# Mutating an antibody against an Acidobacteriota VWA domain-containing protein

Target, a VWA domain-containing protein from Acidobacteriota: MGASLGLIALSLLLATTERAVAVVQAPDSPVRLEKLKILSTDDAPPVLIYAATNLTDNELEQFTVTVFVFNREGRLKARQVAPGRRTLEARGTKYSAMVLDVGAIDATDTFMAGVDQAQRAGSEQWWRSDLRTLAEEAAKRSLSLKPVA

Starting antibody Fv, numbered sequentially along each chain: VH: DVQLQESGPSLVKPSQTLSLTCSVTGDSIRNKAWSWIRKFPGNRLEYMGYVELTGYVYYNPSLKSRISITRDTSKNQYYLDLNSVTTEDTATYYCANKSGSYWGQGTLVTVSA VL: DIVLTQSPATLSVTPGNSVSLSCRASQSIKYNLHWYQQKSHESPRLLIKYKKTLQSGIPSRFSGSGSGTDFTLSINSVETEDFGMYFCQQSAEFPPTFGGGTKLEIK

Predicted structure:
Amino acid sequence: MGASLGLIALSLLLATTERAVAVVQAPDSPVRLEKLKILSTDDAPPVLIYAATNLTDNELEQFTVTVFVFNREGRLKARQVAPGRRTLEARGTKYSAMVLDVGAIDATDTFMAGVDQAQRAGSEQWWRSDLRTLAEEAAKRSLSLKPVA
Amino acid sequence: DVQLQESGPSLVKPSQTLSLTCSVTGDSIRNKAWSWIRKFPGNRLEYMGYVELTGYVYYNPSLKSRISITRDTSKNQYYLDLNSVTTEDTATYYCANKSGSYWGQGTLVTVSA
Amino acid sequence: DIVLTQSPATLSVTPGNSVSLSCRASQSIKYNLHWYQQKSHESPRLLIKYKKTLQSGIPSRFSGSGSGTDFTLSINSVETEDFGMYFCQQSAEFPPTFGGGTKLEIK
């Protein structure tokens, strides 16, 4: 019982909750996202935190992360794209954060995130994926499945 | 420091297309989302639309059949085209980043015969 | 579209006094309310994001508060450079919409 006041005080000071984020990713993506979570409070915009790993033997100059927000019925409410950390070394991993500017969020909303484009260092060519279609299909599948506890 | 500058005609005739350019310095336009906003006489502001980092665009439904927002990342510019204008399109047009932290100076466009 | 109603339309104040500007939304927008200042012949200047977050370079005499549908911009000890138009804007739903503005003028 002696640690209860400290834990309660810390929880009140942080005033945050974690929301799960599913990864939606094209099979050929040069970047893997992992360790995703959304930190939110009742009174401020949420923050997505994630680790991004370059799966290739080439340095990536840049890539973008897209967050999708779906309502309880699986309908897309919002989409936001932001750049990831620049200069991602071959096989390297970088941690990043992204403030979500996605409008009003309900407790029953669900989140997906993925990498939709990337550029190799020294190249004008871009890898791109139709991440929106993949996310919408994944949202439909989630409606037909129950979470495993 | 990021700076935005609108350019284009100050007078457009009815039924023509209003075309504006926003020139951005201090950052690559690939790194932000960019919007067009207009202010009518009488201080009414209207959000027209924006382009995302990937080039995908979102338009105010009230303008969807007439508006086009495009960009040229090599020139670090993005554009507004508004078709079939009427005198009701007379306004000051602003470019801005989506978060609202950077704005151009605004350009007054008058639609008149 | 979400309607934002600002009041009063005009607010006259003597420099040094404090004021509050109201913005009311037609439905809950939670924290998705932002405040802009616009002086004559200038572009809008973002003061407050997400209801209460003061933007870089904005004096601490500005503050924001509110809940759900009712929001307030407060200016402690108004200075002469504060006179001008003030707009609220919501980002809870697309398209973002603006209030009609409050003119802050010298008494």

All structures and binding effects here, however plausible, were computed and not measured.

Round 1. Heavy-chain L53I changed a CDR-H2 leucine that lay against target Val81, Ala82 and Pro83. The variant ranked worse, and the model could not place it reliably. Isoleucine is equally hydrophobic but branches closer to the backbone, so shape probably mattered here.

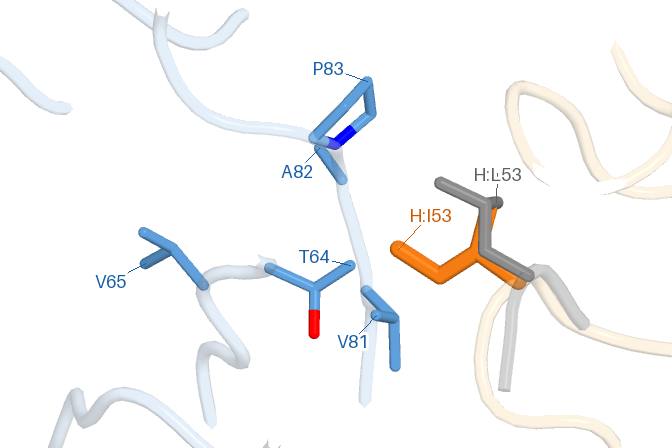
Heavy-chain L53I overlaid on the earlier pose near target Val81, Ala82 and Pro83, with the old side chain gray, the new one orange and target residues blue. Only one of the repeated predictions is pictured each time, with dashes for its possible hydrogen bonds; the description keeps to bonds found in a majority of the models.

Round 2. Heavy-chain Y56E was paired with light-chain K51N. The tyrosine had hydrogen-bonded to target Arg132, and the lysine had formed a salt bridge with target Asp43. The pair was predicted to impair binding severely and gave no dependable pose. Losing the ring, the positive charge or both could have been responsible.

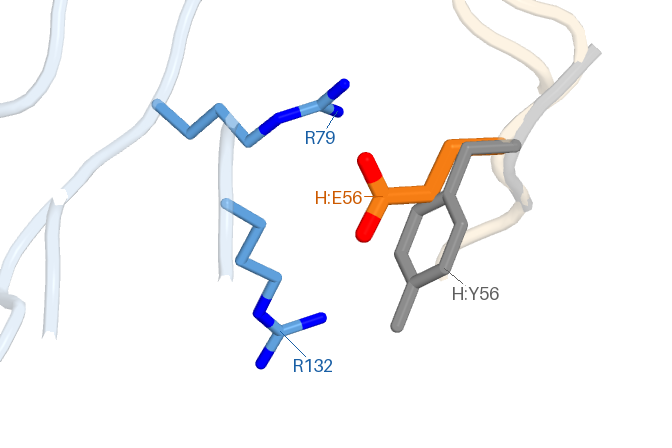
Heavy-chain Y56E overlaid on the earlier pose near target Arg79 and Arg132.

Round 3. Heavy-chain E52W and light-chain N32T replaced residues resting on target Val81 and Gly103, respectively. This design ranked far worse, with its position on the target uncertain. The bulky tryptophan may have crowded the interface, although the threonine could also have contributed.

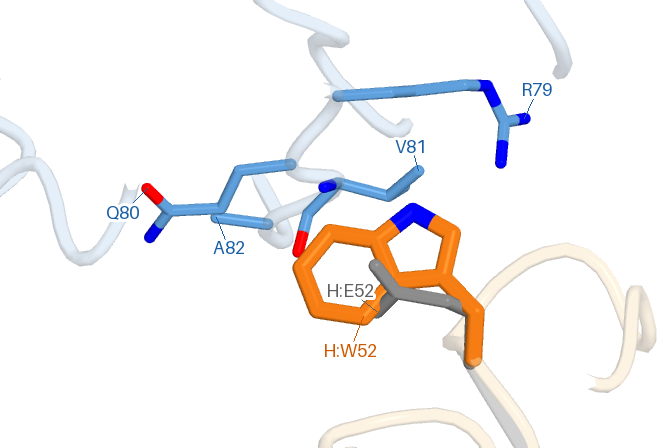
Heavy-chain E52W overlaid on the earlier pose near target Arg79 and Val81.

Round 4. Heavy-chain N31R/T54L altered a CDR-H1 asparagine that grazed target Gln62, Pro83 and Arg86, and a CDR-H2 threonine that contacted target Val81 and Gln117. The mutations were expected to help, and the variant became the working design. Arg31 hydrogen-bonded to target Gln62 and lay against Pro83 and Arg86, despite sharing the latter's charge. Leu54 kept the threonine's contacts and added target Asp116. Heavy-chain Tyr56 switched its hydrogen bond from target Arg132 to Asp130, while heavy-chain Glu52 lost its packing on target Val81. The longer side chains plausibly covered more surface, but their contributions could not be separated.

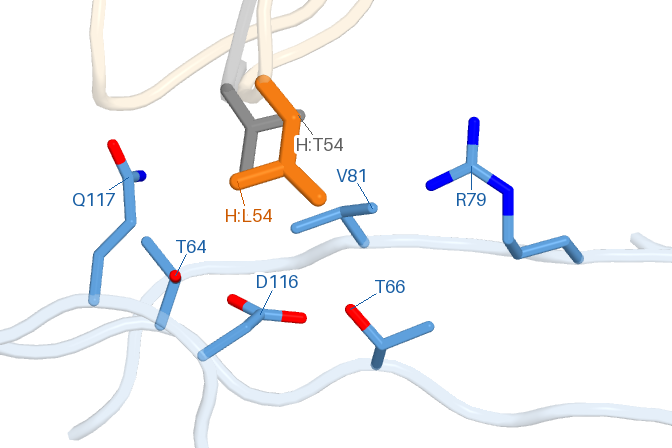
Heavy-chain T54L near target Val81, Asp116 and Gln117.

Round 5. Heavy-chain R31N/L54V shortened both new residues, the arginine touching target Gln62, Pro83 and Arg86 and the leucine touching target Val81, Asp116 and Gln117. By the model, this design was less likely to bind. Asn31 only brushed target Gln62 and Pro83, and Val54 retained just Gln117. Reach again seemed to matter at one or both positions.

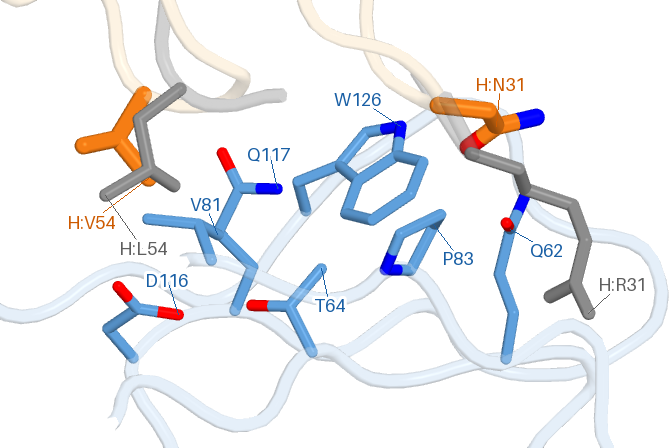
Heavy-chain R31N/L54V near target Gln62, Val81, Pro83, Asp116 and Gln117.

Round 6. Heavy-chain K98G in CDR-H3 and light-chain K52N in CDR-L2 replaced lysines salt-bridged to target Asp101 and Asp43, respectively. Together they were expected to hurt badly, and no convincing complex emerged. These acidic target loops probably need positive partners, though glycine may also have loosened CDR-H3.

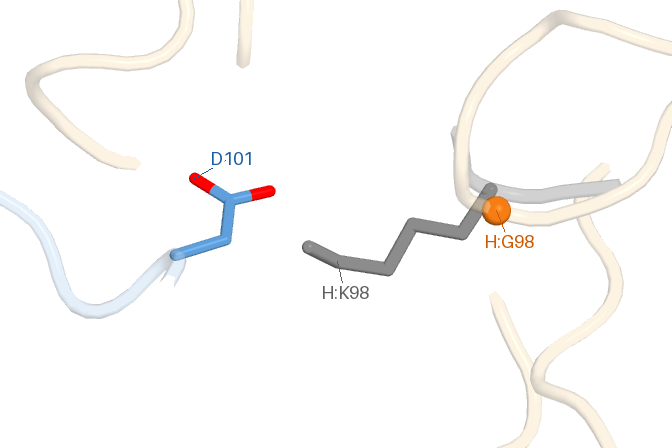
Heavy-chain K98G overlaid on the earlier pose near target Asp101.

Round 7. Heavy-chain E52Y replaced a glutamate that, in the working design, formed a salt bridge with target Arg79. It ranked far worse and could not be positioned with confidence. As with the tryptophan in round 3, a large neutral ring had displaced an acid, suggesting crowding, lost charge complementarity or both.

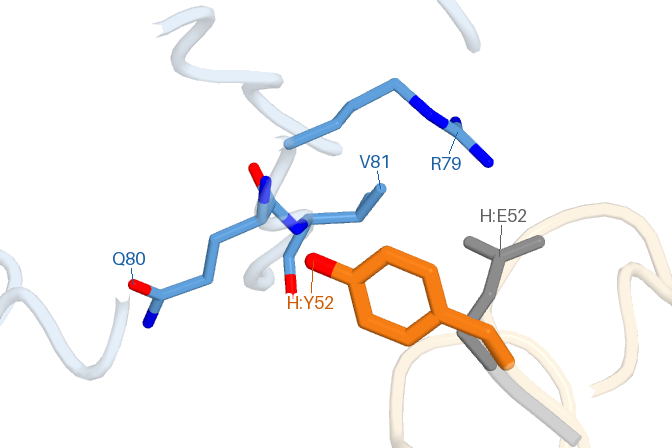
Heavy-chain E52Y overlaid on the earlier pose near target Arg79 and Val81.

Round 8. Light-chain Y31N changed a CDR-L1 tyrosine lying across target Asp43, Ala44 and Pro45. A large loss of binding was predicted, with no reliable pose. A small polar amide presumably could not supply the nonpolar surface that had covered this loop.

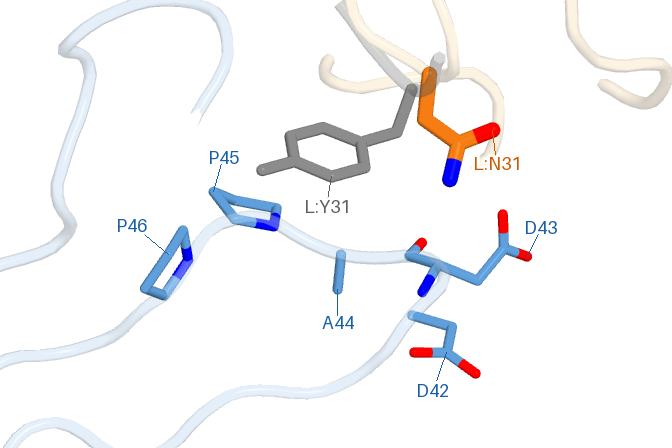
Light-chain Y31N overlaid on the earlier pose near target Asp43, Ala44 and Pro45.

Round 9. Light-chain Y31G/Y50G removed that same ring from target Asp43, Ala44 and Pro45, along with a CDR-L2 ring that also touched Pro45. The model judged the variant much less likely to bind and left its placement unresolved. Glycine has no side chain, so the pair probably left this loop uncovered.

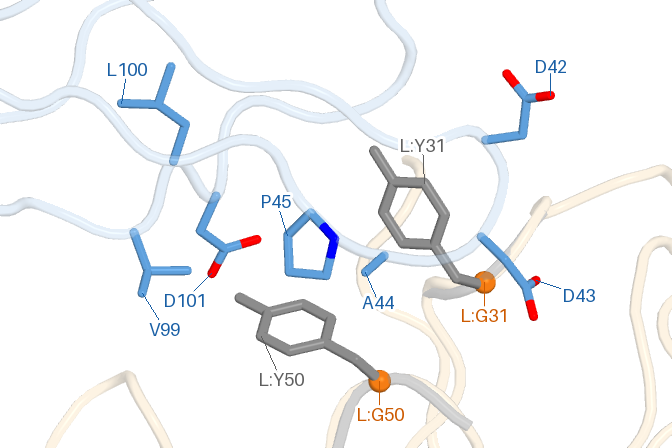
Light-chain Y31G/Y50G overlaid on the earlier pose near target Asp43, Ala44, Pro45 and Asp101.

Round 10. Light-chain Y50S tested the CDR-L2 tyrosine on target Pro45 alone. It was predicted to impair binding. Serine still touched the proline, so the contacts did not explain the decline, though a broad ring may cover proline better than a small polar group does.

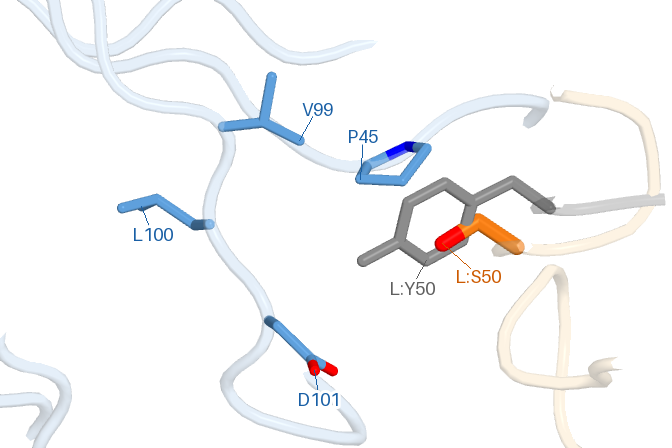
Light-chain Y50S near target Pro45 and Asp101.

Round 11. Heavy-chain R30K accompanied light-chain Y31N. The arginine had rested on target Trp126, close to the like-charged Arg128, and the tyrosine on target Asp43, Ala44 and Pro45. The combination ranked far worse and yielded no trustworthy pose. Y31N had done the same alone, so little could be learned about the lysine.

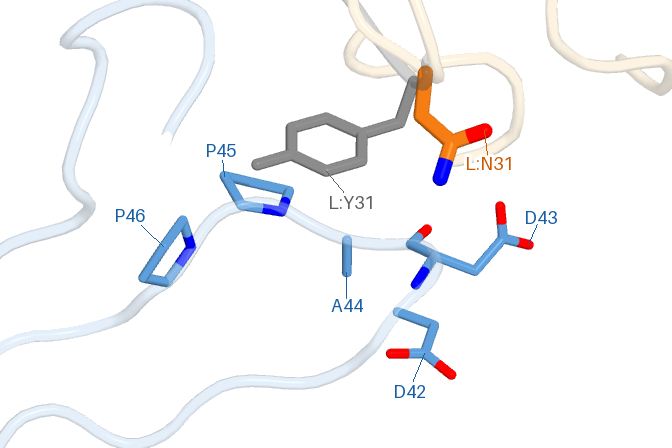
Light-chain Y31N overlaid on the earlier pose near target Asp43, Ala44 and Pro45.

Round 12. Heavy-chain R30W changed only that CDR-H1 arginine beside target Trp126 and Arg128. It was predicted to improve binding and joined the working design. Trp30 kept the contact with target Trp126 and added Gln62, although heavy-chain Tyr56 lost its hydrogen bond to target Asp130. Broader aromatic packing and relief of charge repulsion were the likely benefits.

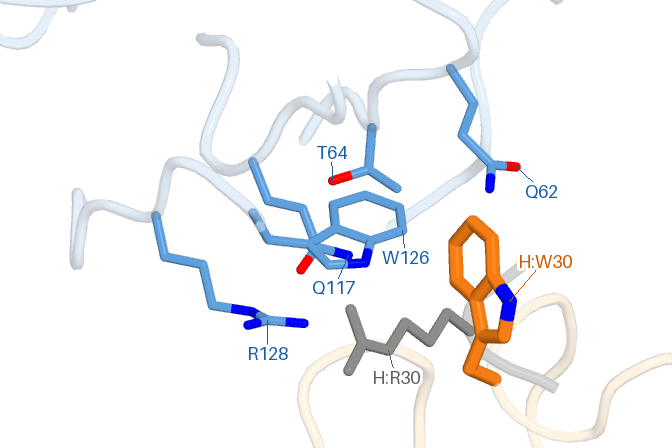
Heavy-chain R30W near target Gln62, Trp126 and Arg128.

Round 13. Heavy-chain Y58H came with light-chain K51N, replacing a tyrosine hydrogen-bonded to target Arg79 and the lysine paired with target Asp43. The mutations were expected to hurt. His58 scarcely reached the arginine, and Asn51 made no lasting contact. Both polar interactions were gone, and either loss could account for the result.

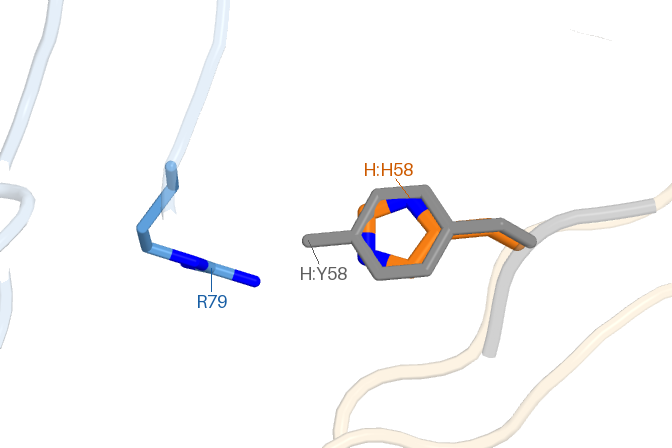
Heavy-chain Y58H near target Arg79.

Round 14. Heavy-chain E52D was combined with light-chain Y31V. By then the glutamate only skimmed target Arg79 and Val81, while the tyrosine still covered target Asp43, Ala44 and Pro45. The variant ranked better, and both mutations entered the working design. Asp52 merely brushed target Val81, and Val31 held target Asp43 and Ala44 but not Pro45. Heavy-chain Leu53 gained packing on target Pro83, while light-chain Tyr50 lost a hydrogen bond to target Asp101. These contacts did not clearly explain the gain. Perhaps the shorter acid let CDR-H2 settle, while valine supplied nonpolar surface that asparagine and glycine had lacked.

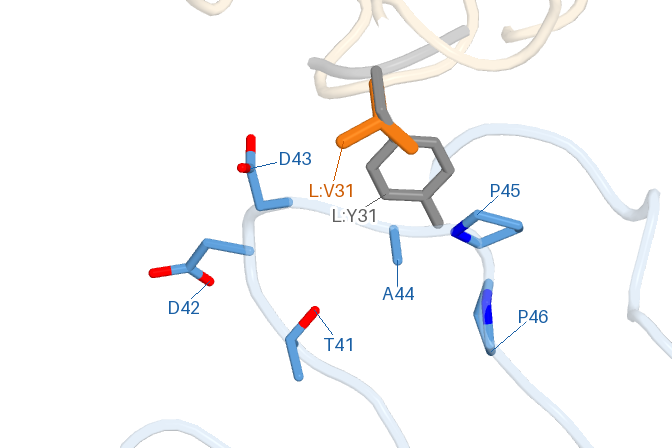
Light-chain Y31V near target Asp43, Ala44 and Pro45.

Round 15. Light-chain A92V enlarged a CDR-L3 alanine whose backbone hydrogen-bonded to the backbone of target Ala104. The model rated it less likely to bind. Val92 leaned on target Gly103 and the hydrogen bond disappeared, suggesting that the added bulk held the backbones apart.

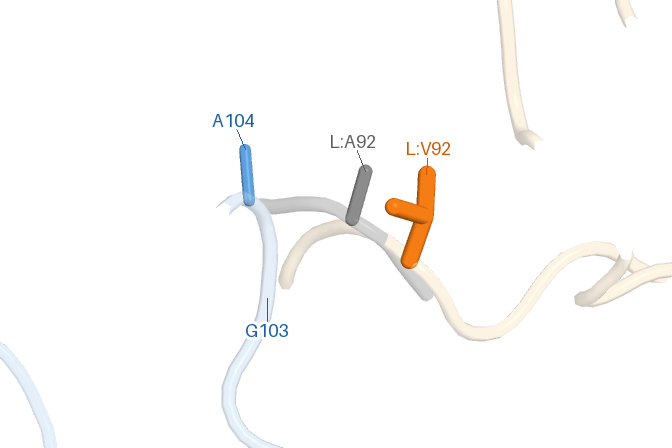
Light-chain A92V near target Gly103 and Ala104.

The best design came from round 14 and carried heavy-chain R30W/N31R/E52D/T54L and light-chain Y31V. It ranked far better than the start, with a confidently predicted interface.

Final sequences: VH: DVQLQESGPSLVKPSQTLSLTCSVTGDSIWRKAWSWIRKFPGNRLEYMGYVDLLGYVYYNPSLKSRISITRDTSKNQYYLDLNSVTTEDTATYYCANKSGSYWGQGTLVTVSA VL: DIVLTQSPATLSVTPGNSVSLSCRASQSIKVNLHWYQQKSHESPRLLIKYKKTLQSGIPSRFSGSGSGTDFTLSINSVETEDFGMYFCQQSAEFPPTFGGGTKLEIK

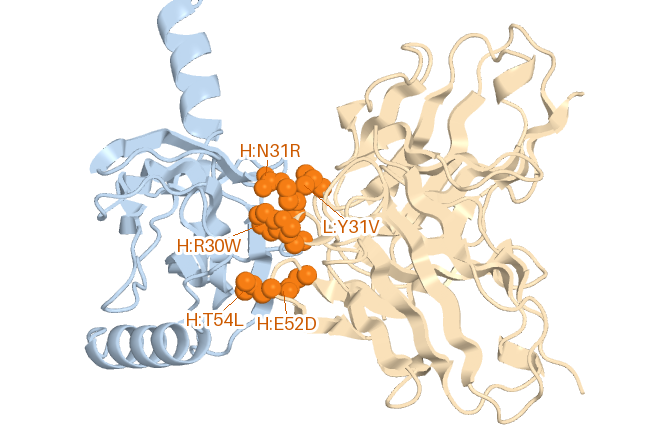
The final complex, with the target pale blue, the antibody pale orange and side chains that differ from the start as orange spheres.

On the heavy chain, the predictions favored tryptophan at 30 against target Trp126 and Gln62, and leucine at 53 against target Val81, Ala82 and Pro83. Arg31 and Leu54 were favored as a pair, reaching target Gln62 and Pro83, and Val81, Asp116 and Gln117, respectively. Tyr56 and Tyr58 met target Arg79, beside a small acid at heavy-chain 52.

The target's acidic loops appeared to want positive partners: heavy-chain Lys98 for Asp101, and light-chain Lys51 and Lys52 for Asp43, although none was tested alone. The light chain also supplied nonpolar surface at 31 for target Asp43 and Ala44, a ring at 50 for Pro45, and hydrogen bonds from Lys30 and Ala92 to the target backbone at Ile105 and Ala104.

The predictions argued against large rings at heavy-chain 52, isoleucine at heavy-chain 53, small polar residues at light-chain 31 or 50, added bulk at light-chain 92, and removing the salt-bridging lysines.